Client: Which surface of the target, Crk-like protein, does this nanobody cover?

Target: GSSGSSGPLPSTQNGPVFAKAIQKRVPCAYDKTALALEVGDIVKVTRMNINGQWEGEVNGRKGLFPFTHVKIFDPQNPDENESGPSSG

Starting nanobody: QVQLQESGGGLVQPGGSLRLSCAASGSDYEDLMMGWYRQAPGKQREQVATITFGTIELYADSVKGRFTISRDNAKNTVYLQMNSLKPEDTAVYYCNAIYRGPDGRIYESWGQGTQVTVSS

Backbone model:
């Protein structure tokens, strides 16, 4: 059988989106919705709000984080392999 | 600093179309988000559409299916194609950019705004 595209969908993203934290985030003690981030954490992005407050999960913890603290990451194309591992 | 220049506003009949343009210029900055806001008379400014990391398109519910945001990387210009325009789309439309400077800090720039009027 043929595999055709589905009908018109305004939201076209299938499957989870992954991002790597590029900036540490320490949420305020009063903000129970905020997600703590460490540089290098892999975030599973579950919602991308237009206002830039994205939802995601790190190590089983869920919360909100600003999109500016992460970089979108394709697990099929590992990032940062463009220059060798040489440091200097 | 990133500087933004809008164009493409004007007067159009209901059901018509307009395309807004926002050209970004400036020194070495990493673009994180560019997008469009609008403010109608007597109302709060609201987000309309954004393009994040140059590829992720997000829209307000009120414009989904009618508006399309896109980016021309060669011109560093973001477009908003507005179709099936309604009188409630009448507003001043502002271009906005959020970017990371060479110092690693986050900056925000706004355009001056362009009037879009949808009227019979």
């Amino acid at each position: 059988g043929s595999s055709g595209s589905s009908g018109p969908l305004p939201s076209t993203q299938n499957g989870p989106v992954f991002a790597k934290a590029i900036q540490k985030r320490v949420p305020c003690a009063y903000d129970k919705t905020a997600l703590a981030l460490e540089v290098g954490d892999i975030v599973k992005v579950t919602r991308m709000n237009i206002n830039g407050q994205w939802e995601g999960e790190v190590n089983g913890r869920k919360g909100l984080f600003p999109f500016t603290h992460v970089k979108i990451f394709d697990p099929q194309n590992p990032d940062e392999n463009e220059s060798g591992p040489s440091s200097g | 600093q990133v500087q933004l220049q809008e164009s493409g506003g004007g007067l159009v009949q209901p059901g018509g179309s307009l395309r807004l343009s926002c050209a970004a210029s400036g020194s070495d900055y990493e673009d994180l988000m560019m997008g469009w806001y609008r403010q109608a008379p007597g109302k709060q400014r609201e987000q309309v559409a954004t393009i994040t990391f140059g590829t992720i398109e997000l829209y307000a519910d009120s414009v989904k299916g009618r508006f399309t945001i896109s980016r021309d990387n060669a011109k560093n210009t973001v477009y908003l194609q507005m179709n099936s325009l309604k009188p409630e789309d009448t507003a001043v439309y502002y271009c906005n950019a959020i970017y990371r400077g060479p110092d690693g800090r986050i900056y925000e720039s706004w355009g001056q705004g362009t009037q879009v009027t949808v009227s019979s």

Consultant: A largely hydrophobic patch formed by the target's Met48, Ile50, Trp54, Phe67, Thr68 and Ile72. Numbering is sequential along each chain, with no antibody scheme. All structures and binding effects discussed here are inferred by computation, not observed.

Client: Each variant builds on the best design so far. What do the binder replacements Leu32Glu and Phe53Leu do?

Consultant: They are computed to be unfavorable. Originally, Leu32 in CDR1 rests against target Phe67 and Thr68, and Phe53 in CDR2 against Trp54, Phe67 and Ile72. The variant has no reliable pose, perhaps because a charge and a smaller side chain suit this greasy surface poorly.

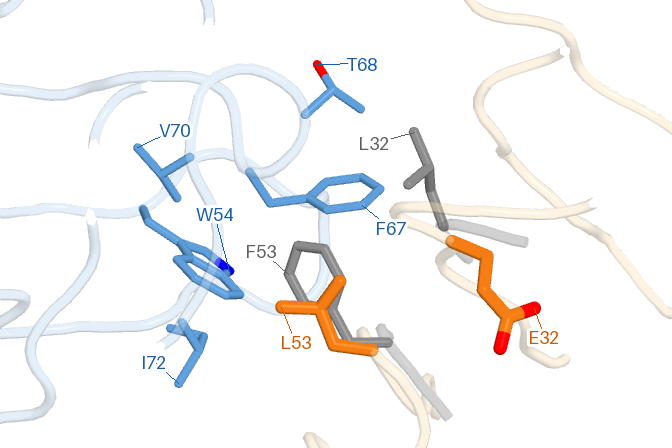
Leu32Glu and Phe53Leu near target Trp54, Phe67 and Ile72, with old side chains gray, new ones orange and target residues blue. Only one of the repeated predictions is pictured each time, with dashes for its possible hydrogen bonds; the discussion ignores those that don't recur across predictions.

Client: What about Thr52Glu with Leu58Phe, both in CDR2?

Consultant: That pair is computed to be strongly unfavorable. Thr52 lies against target Trp54 and Phe67, and Leu58 against Met48 and Ile50, but the variant cannot be placed with confidence. Burying a carboxylate against aromatic rings could be costly, as could crowding at 58.

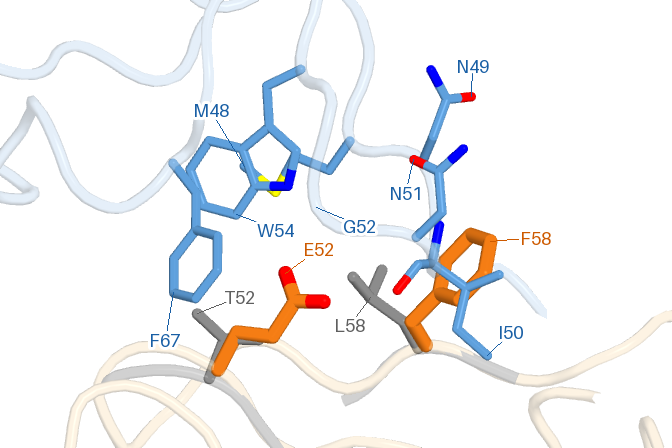
Thr52Glu and Leu58Phe overlaid on the earlier pose, near target Met48, Ile50, Trp54 and Phe67.

Client: And Tyr59Asp with Arg100Met?

Consultant: Strongly unfavorable in the computation, with no dependable pose. Tyr59 only grazes target Ile50, while Arg100 in CDR3 hydrogen-bonds to the backbone of target Thr68. Methionine's side chain cannot make that bond, which may contribute.

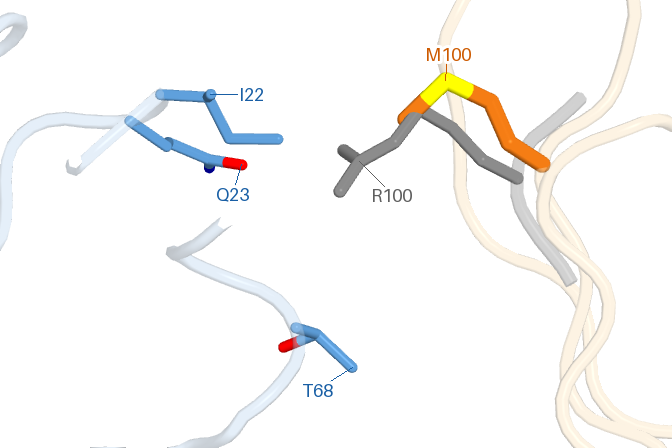
Arg100Met overlaid on the earlier pose, near target Ile22, Gln23 and Thr68.

Client: How do Asp28Asn and Thr52Val fare?

Consultant: They are computed to be favorable, and both carry forward. Position 28 in CDR1 has no lasting target contact before or after. Val52 keeps threonine's contacts with target Trp54 and Phe67, and binder Ile98 now meets Phe67 too. Exchanging a hydroxyl for a methyl plausibly suits those rings, though neither replacement is isolated.

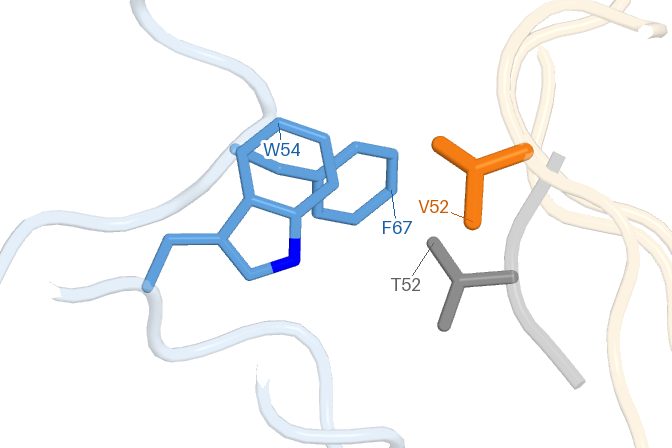
Thr52Val beside target Trp54 and Phe67.

Client: Suppose we then make Val52Phe and Glu57Arg.

Consultant: The computed effect is favorable, so this becomes the best design so far. The pose shifts, and Phe52 reaches target Ile50 and Gly52 as well as Trp54 and Phe67. The ring probably fills more of the patch. Position 57 in CDR2 makes no steady contact either way, though its charge reversal could still matter.

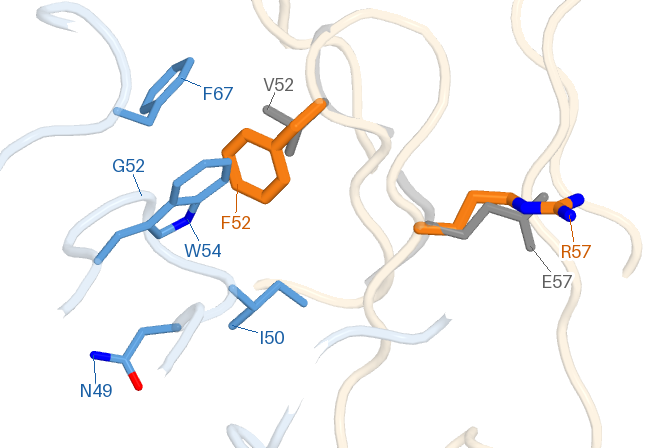
Val52Phe and Glu57Arg near target Ile50, Gly52, Trp54 and Phe67, with the old binder overlaid on the new pose.

Client: What happens with Met33Ala and Ile56Tyr?

Consultant: Together they are computed to be favorable, and both are kept. In CDR1, Ala33 still touches target Phe67, as methionine did. In CDR2, Tyr56 retains isoleucine's contacts with target Met48 and Ile72 and adds Val17. Broader hydrophobic coverage may help, but the credit cannot be divided.

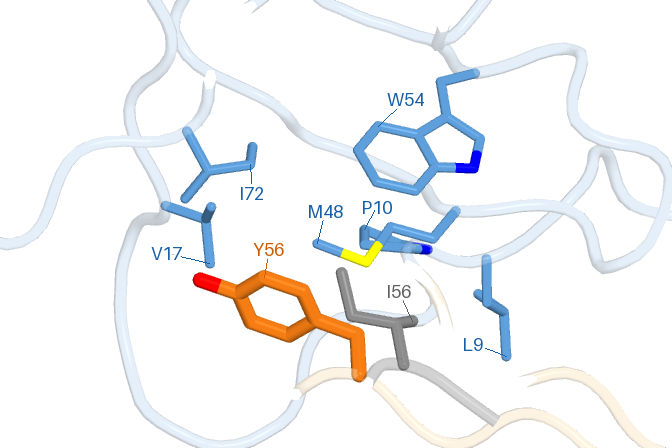
Ile56Tyr near target Val17, Met48 and Ile72.

Client: How about Leu32Arg with Phe53Leu?

Consultant: This is computed to be highly unfavorable. No trustworthy pose emerges to preserve the contacts of Leu32 and Phe53 around target Phe67. Either charge at 32 has now fared poorly, but both times alongside Leu53, so the cause is ambiguous.

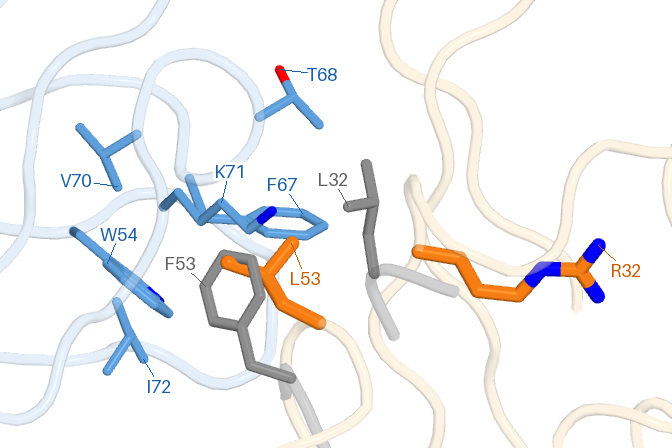
Leu32Arg and Phe53Leu near target Trp54, Phe67, Thr68 and Ile72.

Client: And Glu30Ile with Tyr56Glu?

Consultant: The computation makes them strongly unfavorable and leaves the pose uncertain. Isoleucine cannot reproduce the salt bridge from Glu30 in CDR1 to target Lys71. Glutamate, meanwhile, would bring charge to where Tyr56 covers target Val17, Met48 and Ile72.

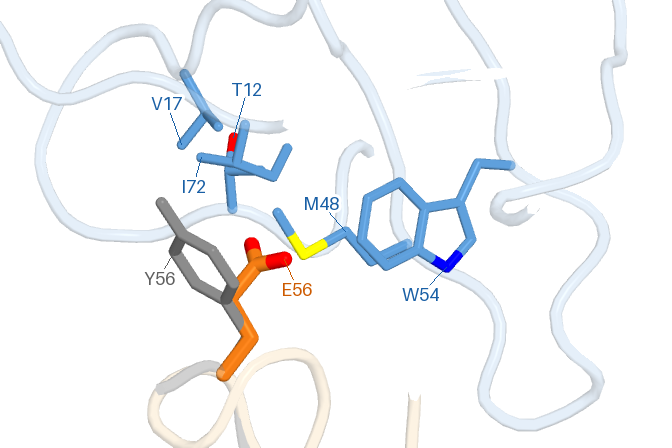
Tyr56Glu overlaid on the earlier pose, near target Val17, Met48 and Ile72.

Client: What comes of Tyr29Pro and Phe53Tyr?

Consultant: A large unfavorable change is computed. Position 29 loses its faint contact with target Pro85 and Ser87. In a shifted pose, Tyr53 keeps phenylalanine's packing and adds hydrogen bonds to the backbone of target Phe67 and Val70. Those contacts don't explain the loss; proline might distort CDR1, or the hydroxyl might be costly to bury.

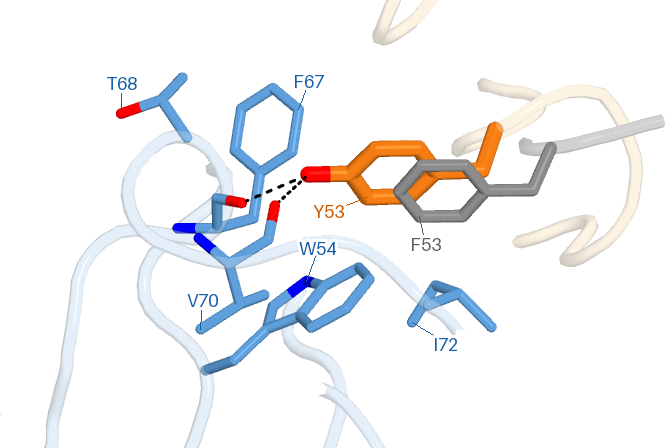
Phe53Tyr near target Trp54, Phe67, Val70 and Ile72.

Client: Take Leu32Gln with Ala33Tyr.

Consultant: They are computed to be very unfavorable, with no convincing pose. Leu32 and Ala33 both sit against target Phe67, where glutamine may be too polar or tyrosine too bulky.

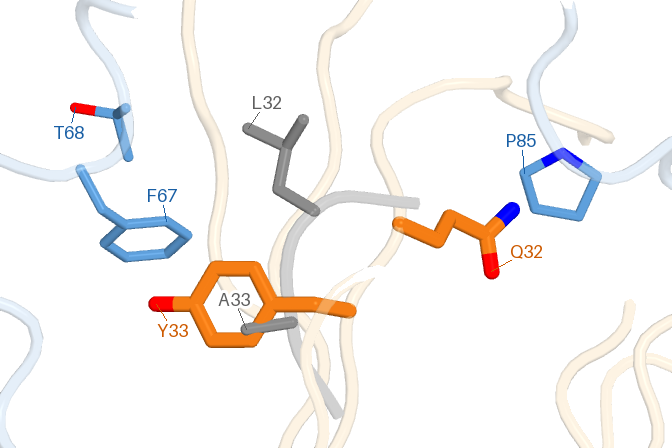
Leu32Gln and Ala33Tyr overlaid on the earlier pose, near target Phe67 and Thr68.

Client: What do Phe53Arg and Tyr56Met give?

Consultant: A strongly unfavorable computed result. Arg53 leaves target Trp54, Phe67 and Ile72 to touch Lys71 and hydrogen-bond to the Val70 backbone. Met56 holds only target Met48, and binder Phe52 loses target Ile50. Framework Gln47 gains a hydrogen bond to the backbone of target Asn51, but the polar gains apparently cannot repay the lost packing.

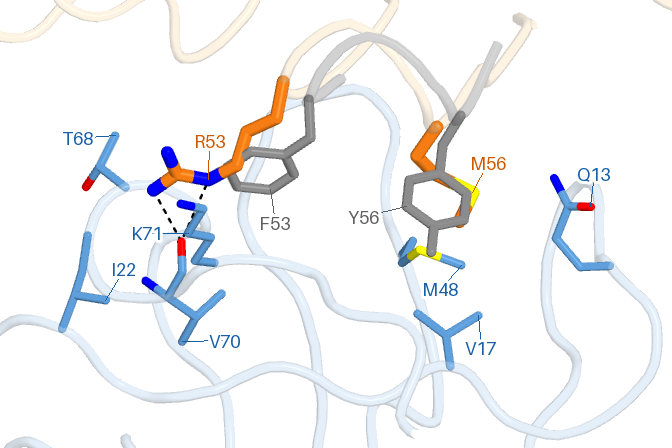
Phe53Arg and Tyr56Met near target Val17, Met48, Val70 and Lys71.

Client: And Tyr29Arg with Leu58Phe?

Consultant: Here the computed effect is sharply unfavorable, and the pose is unresolved. Tyr29 only brushes the target, whereas Leu58 nestles against its Met48 and Ile50. Both variants with Phe58 fare badly, hinting at limited room, though each carries another replacement.

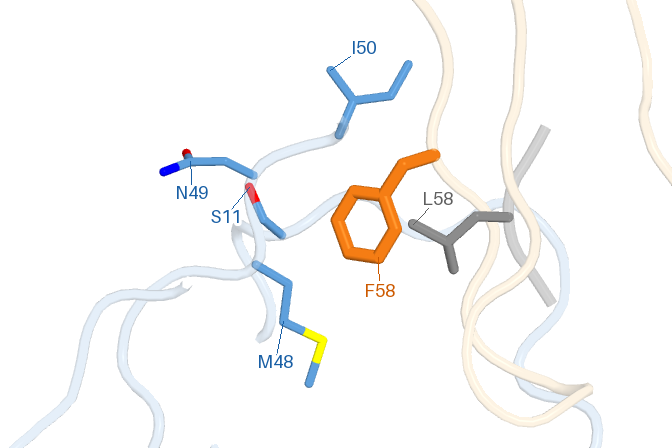
Leu58Phe near target Met48 and Ile50.

Client: How does Phe53Met with Tyr56Glu compare?

Consultant: It is computed to be far less favorable than the best design so far, and lacks a reliable pose. The rings that meet at target Ile72 give way to a flexible chain and a charge, probably poor substitutes on this nonpolar surface.

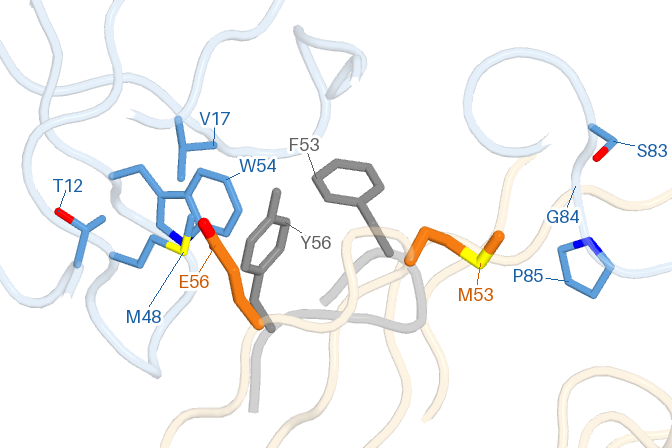
Phe53Met and Tyr56Glu overlaid on the earlier pose, near target Val17, Met48 and Trp54.

Client: What about Phe52Ile with Thr55Val?

Consultant: Those are computed to be unfavorable. Ile52 keeps target Trp54 and Phe67 but gives up Ile50 and Gly52, while position 55 in CDR2 has no steady contact in either form. This supports the inference that the reach of Phe52 matters.

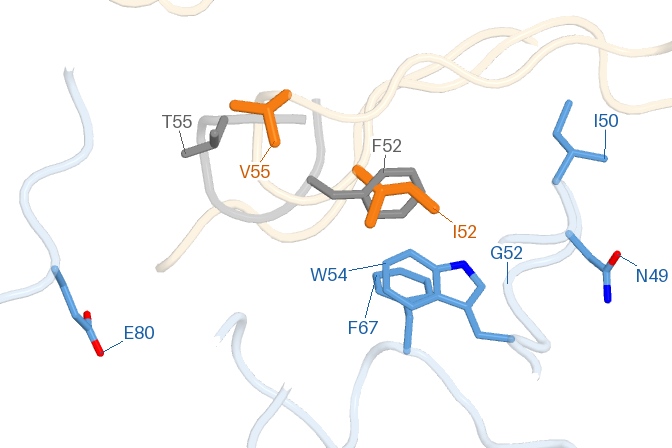
Phe52Ile and Thr55Val near target Ile50, Gly52, Trp54 and Phe67.

Client: Suppose we make Glu30Asp and Phe53Glu.

Consultant: The pair is computed to be strongly unfavorable. The shorter Asp30 scarcely reaches target Lys71, losing the salt bridge. Glu53 touches Lys71 and Ile72 and hydrogen-bonds to the latter's backbone, but abandons Trp54 and Phe67. Either loss could be responsible.

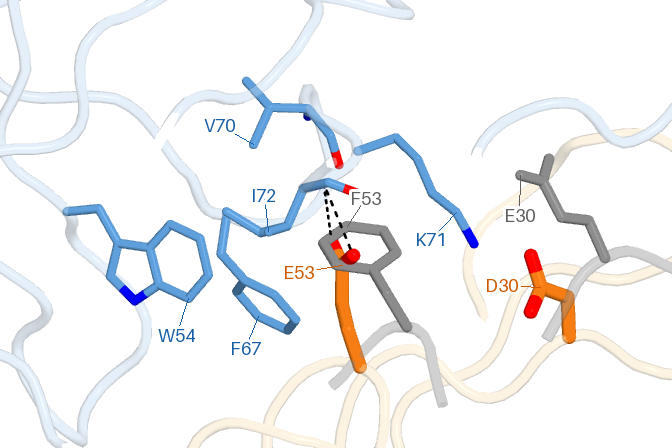
Glu30Asp and Phe53Glu near target Trp54, Phe67, Lys71 and Ile72.

Client: And Thr50Val with Phe53Leu?

Consultant: Computation finds them markedly unfavorable. In CDR2, binder Val50 presses on target Ile50, which threonine only skimmed. Leu53 keeps phenylalanine's partners, and binder Gln47 gains contact with target Asn51. The contacts offer no explanation, although every variant with Leu53 fares poorly, suggesting that leucine fills the site less well.

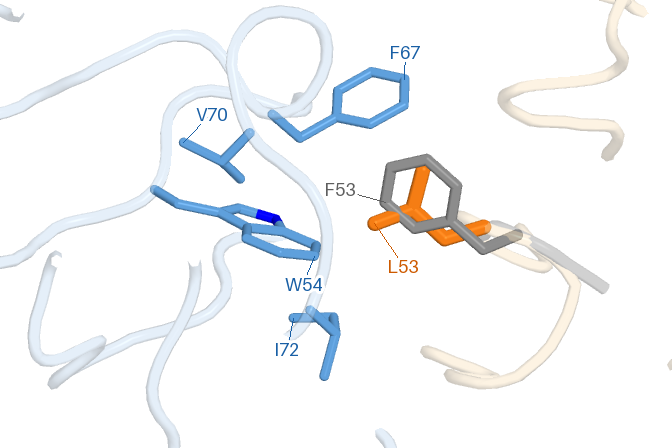
Phe53Leu near target Trp54, Phe67 and Ile72, with the old binder overlaid on the new pose.

Client: Which design is best overall?

Consultant: The one carrying Asp28Asn, Met33Ala, Thr52Phe, Ile56Tyr and Glu57Arg. It is computed to be far more favorable than the start, with a confidently predicted interface.

Final nanobody: QVQLQESGGGLVQPGGSLRLSCAASGSNYEDLAMGWYRQAPGKQREQVATIFFGTYRLYADSVKGRFTISRDNAKNTVYLQMNSLKPEDTAVYYCNAIYRGPDGRIYESWGQGTQVTVSS

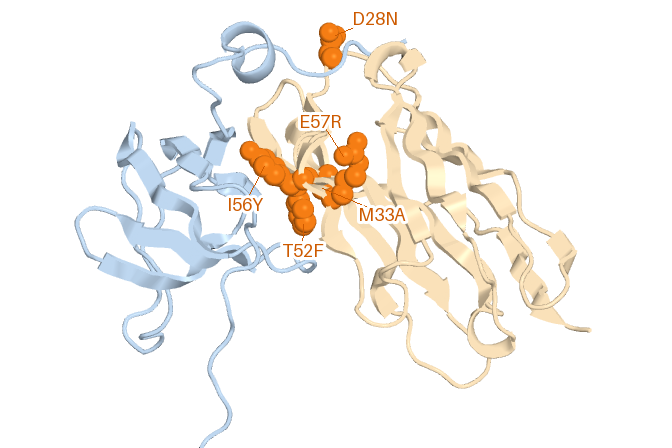
The whole final complex, with the target pale blue, the binder pale orange and side chains that differ from the start as orange spheres.

Client: So what does this target want from a binder?

Consultant: The predictions favor aromatic side chains in CDR2: Phe52 and Phe53 against target Trp54 and Phe67, and Tyr56 across Val17, Met48 and Ile72. Around them, they favor nonpolar binder residues: Leu32, a small Ala33 and Ile98 at target Phe67, Ile106 at Thr68, and Leu58 at Met48 and Ile50.

Polar contacts complete the modelled interface, with binder Glu30 long enough to reach target Lys71, and Gln47 and Arg100 hydrogen-bonding to the backbone of target Ile50 and Thr68, respectively.

Because replacements come in pairs, individual preferences remain inferences. Still, the predictions argue against charge at binder positions 32, 52, 53 and 56, bulky rings at 33 and 58, and replacing Phe53, even with a residue that adds hydrogen bonds.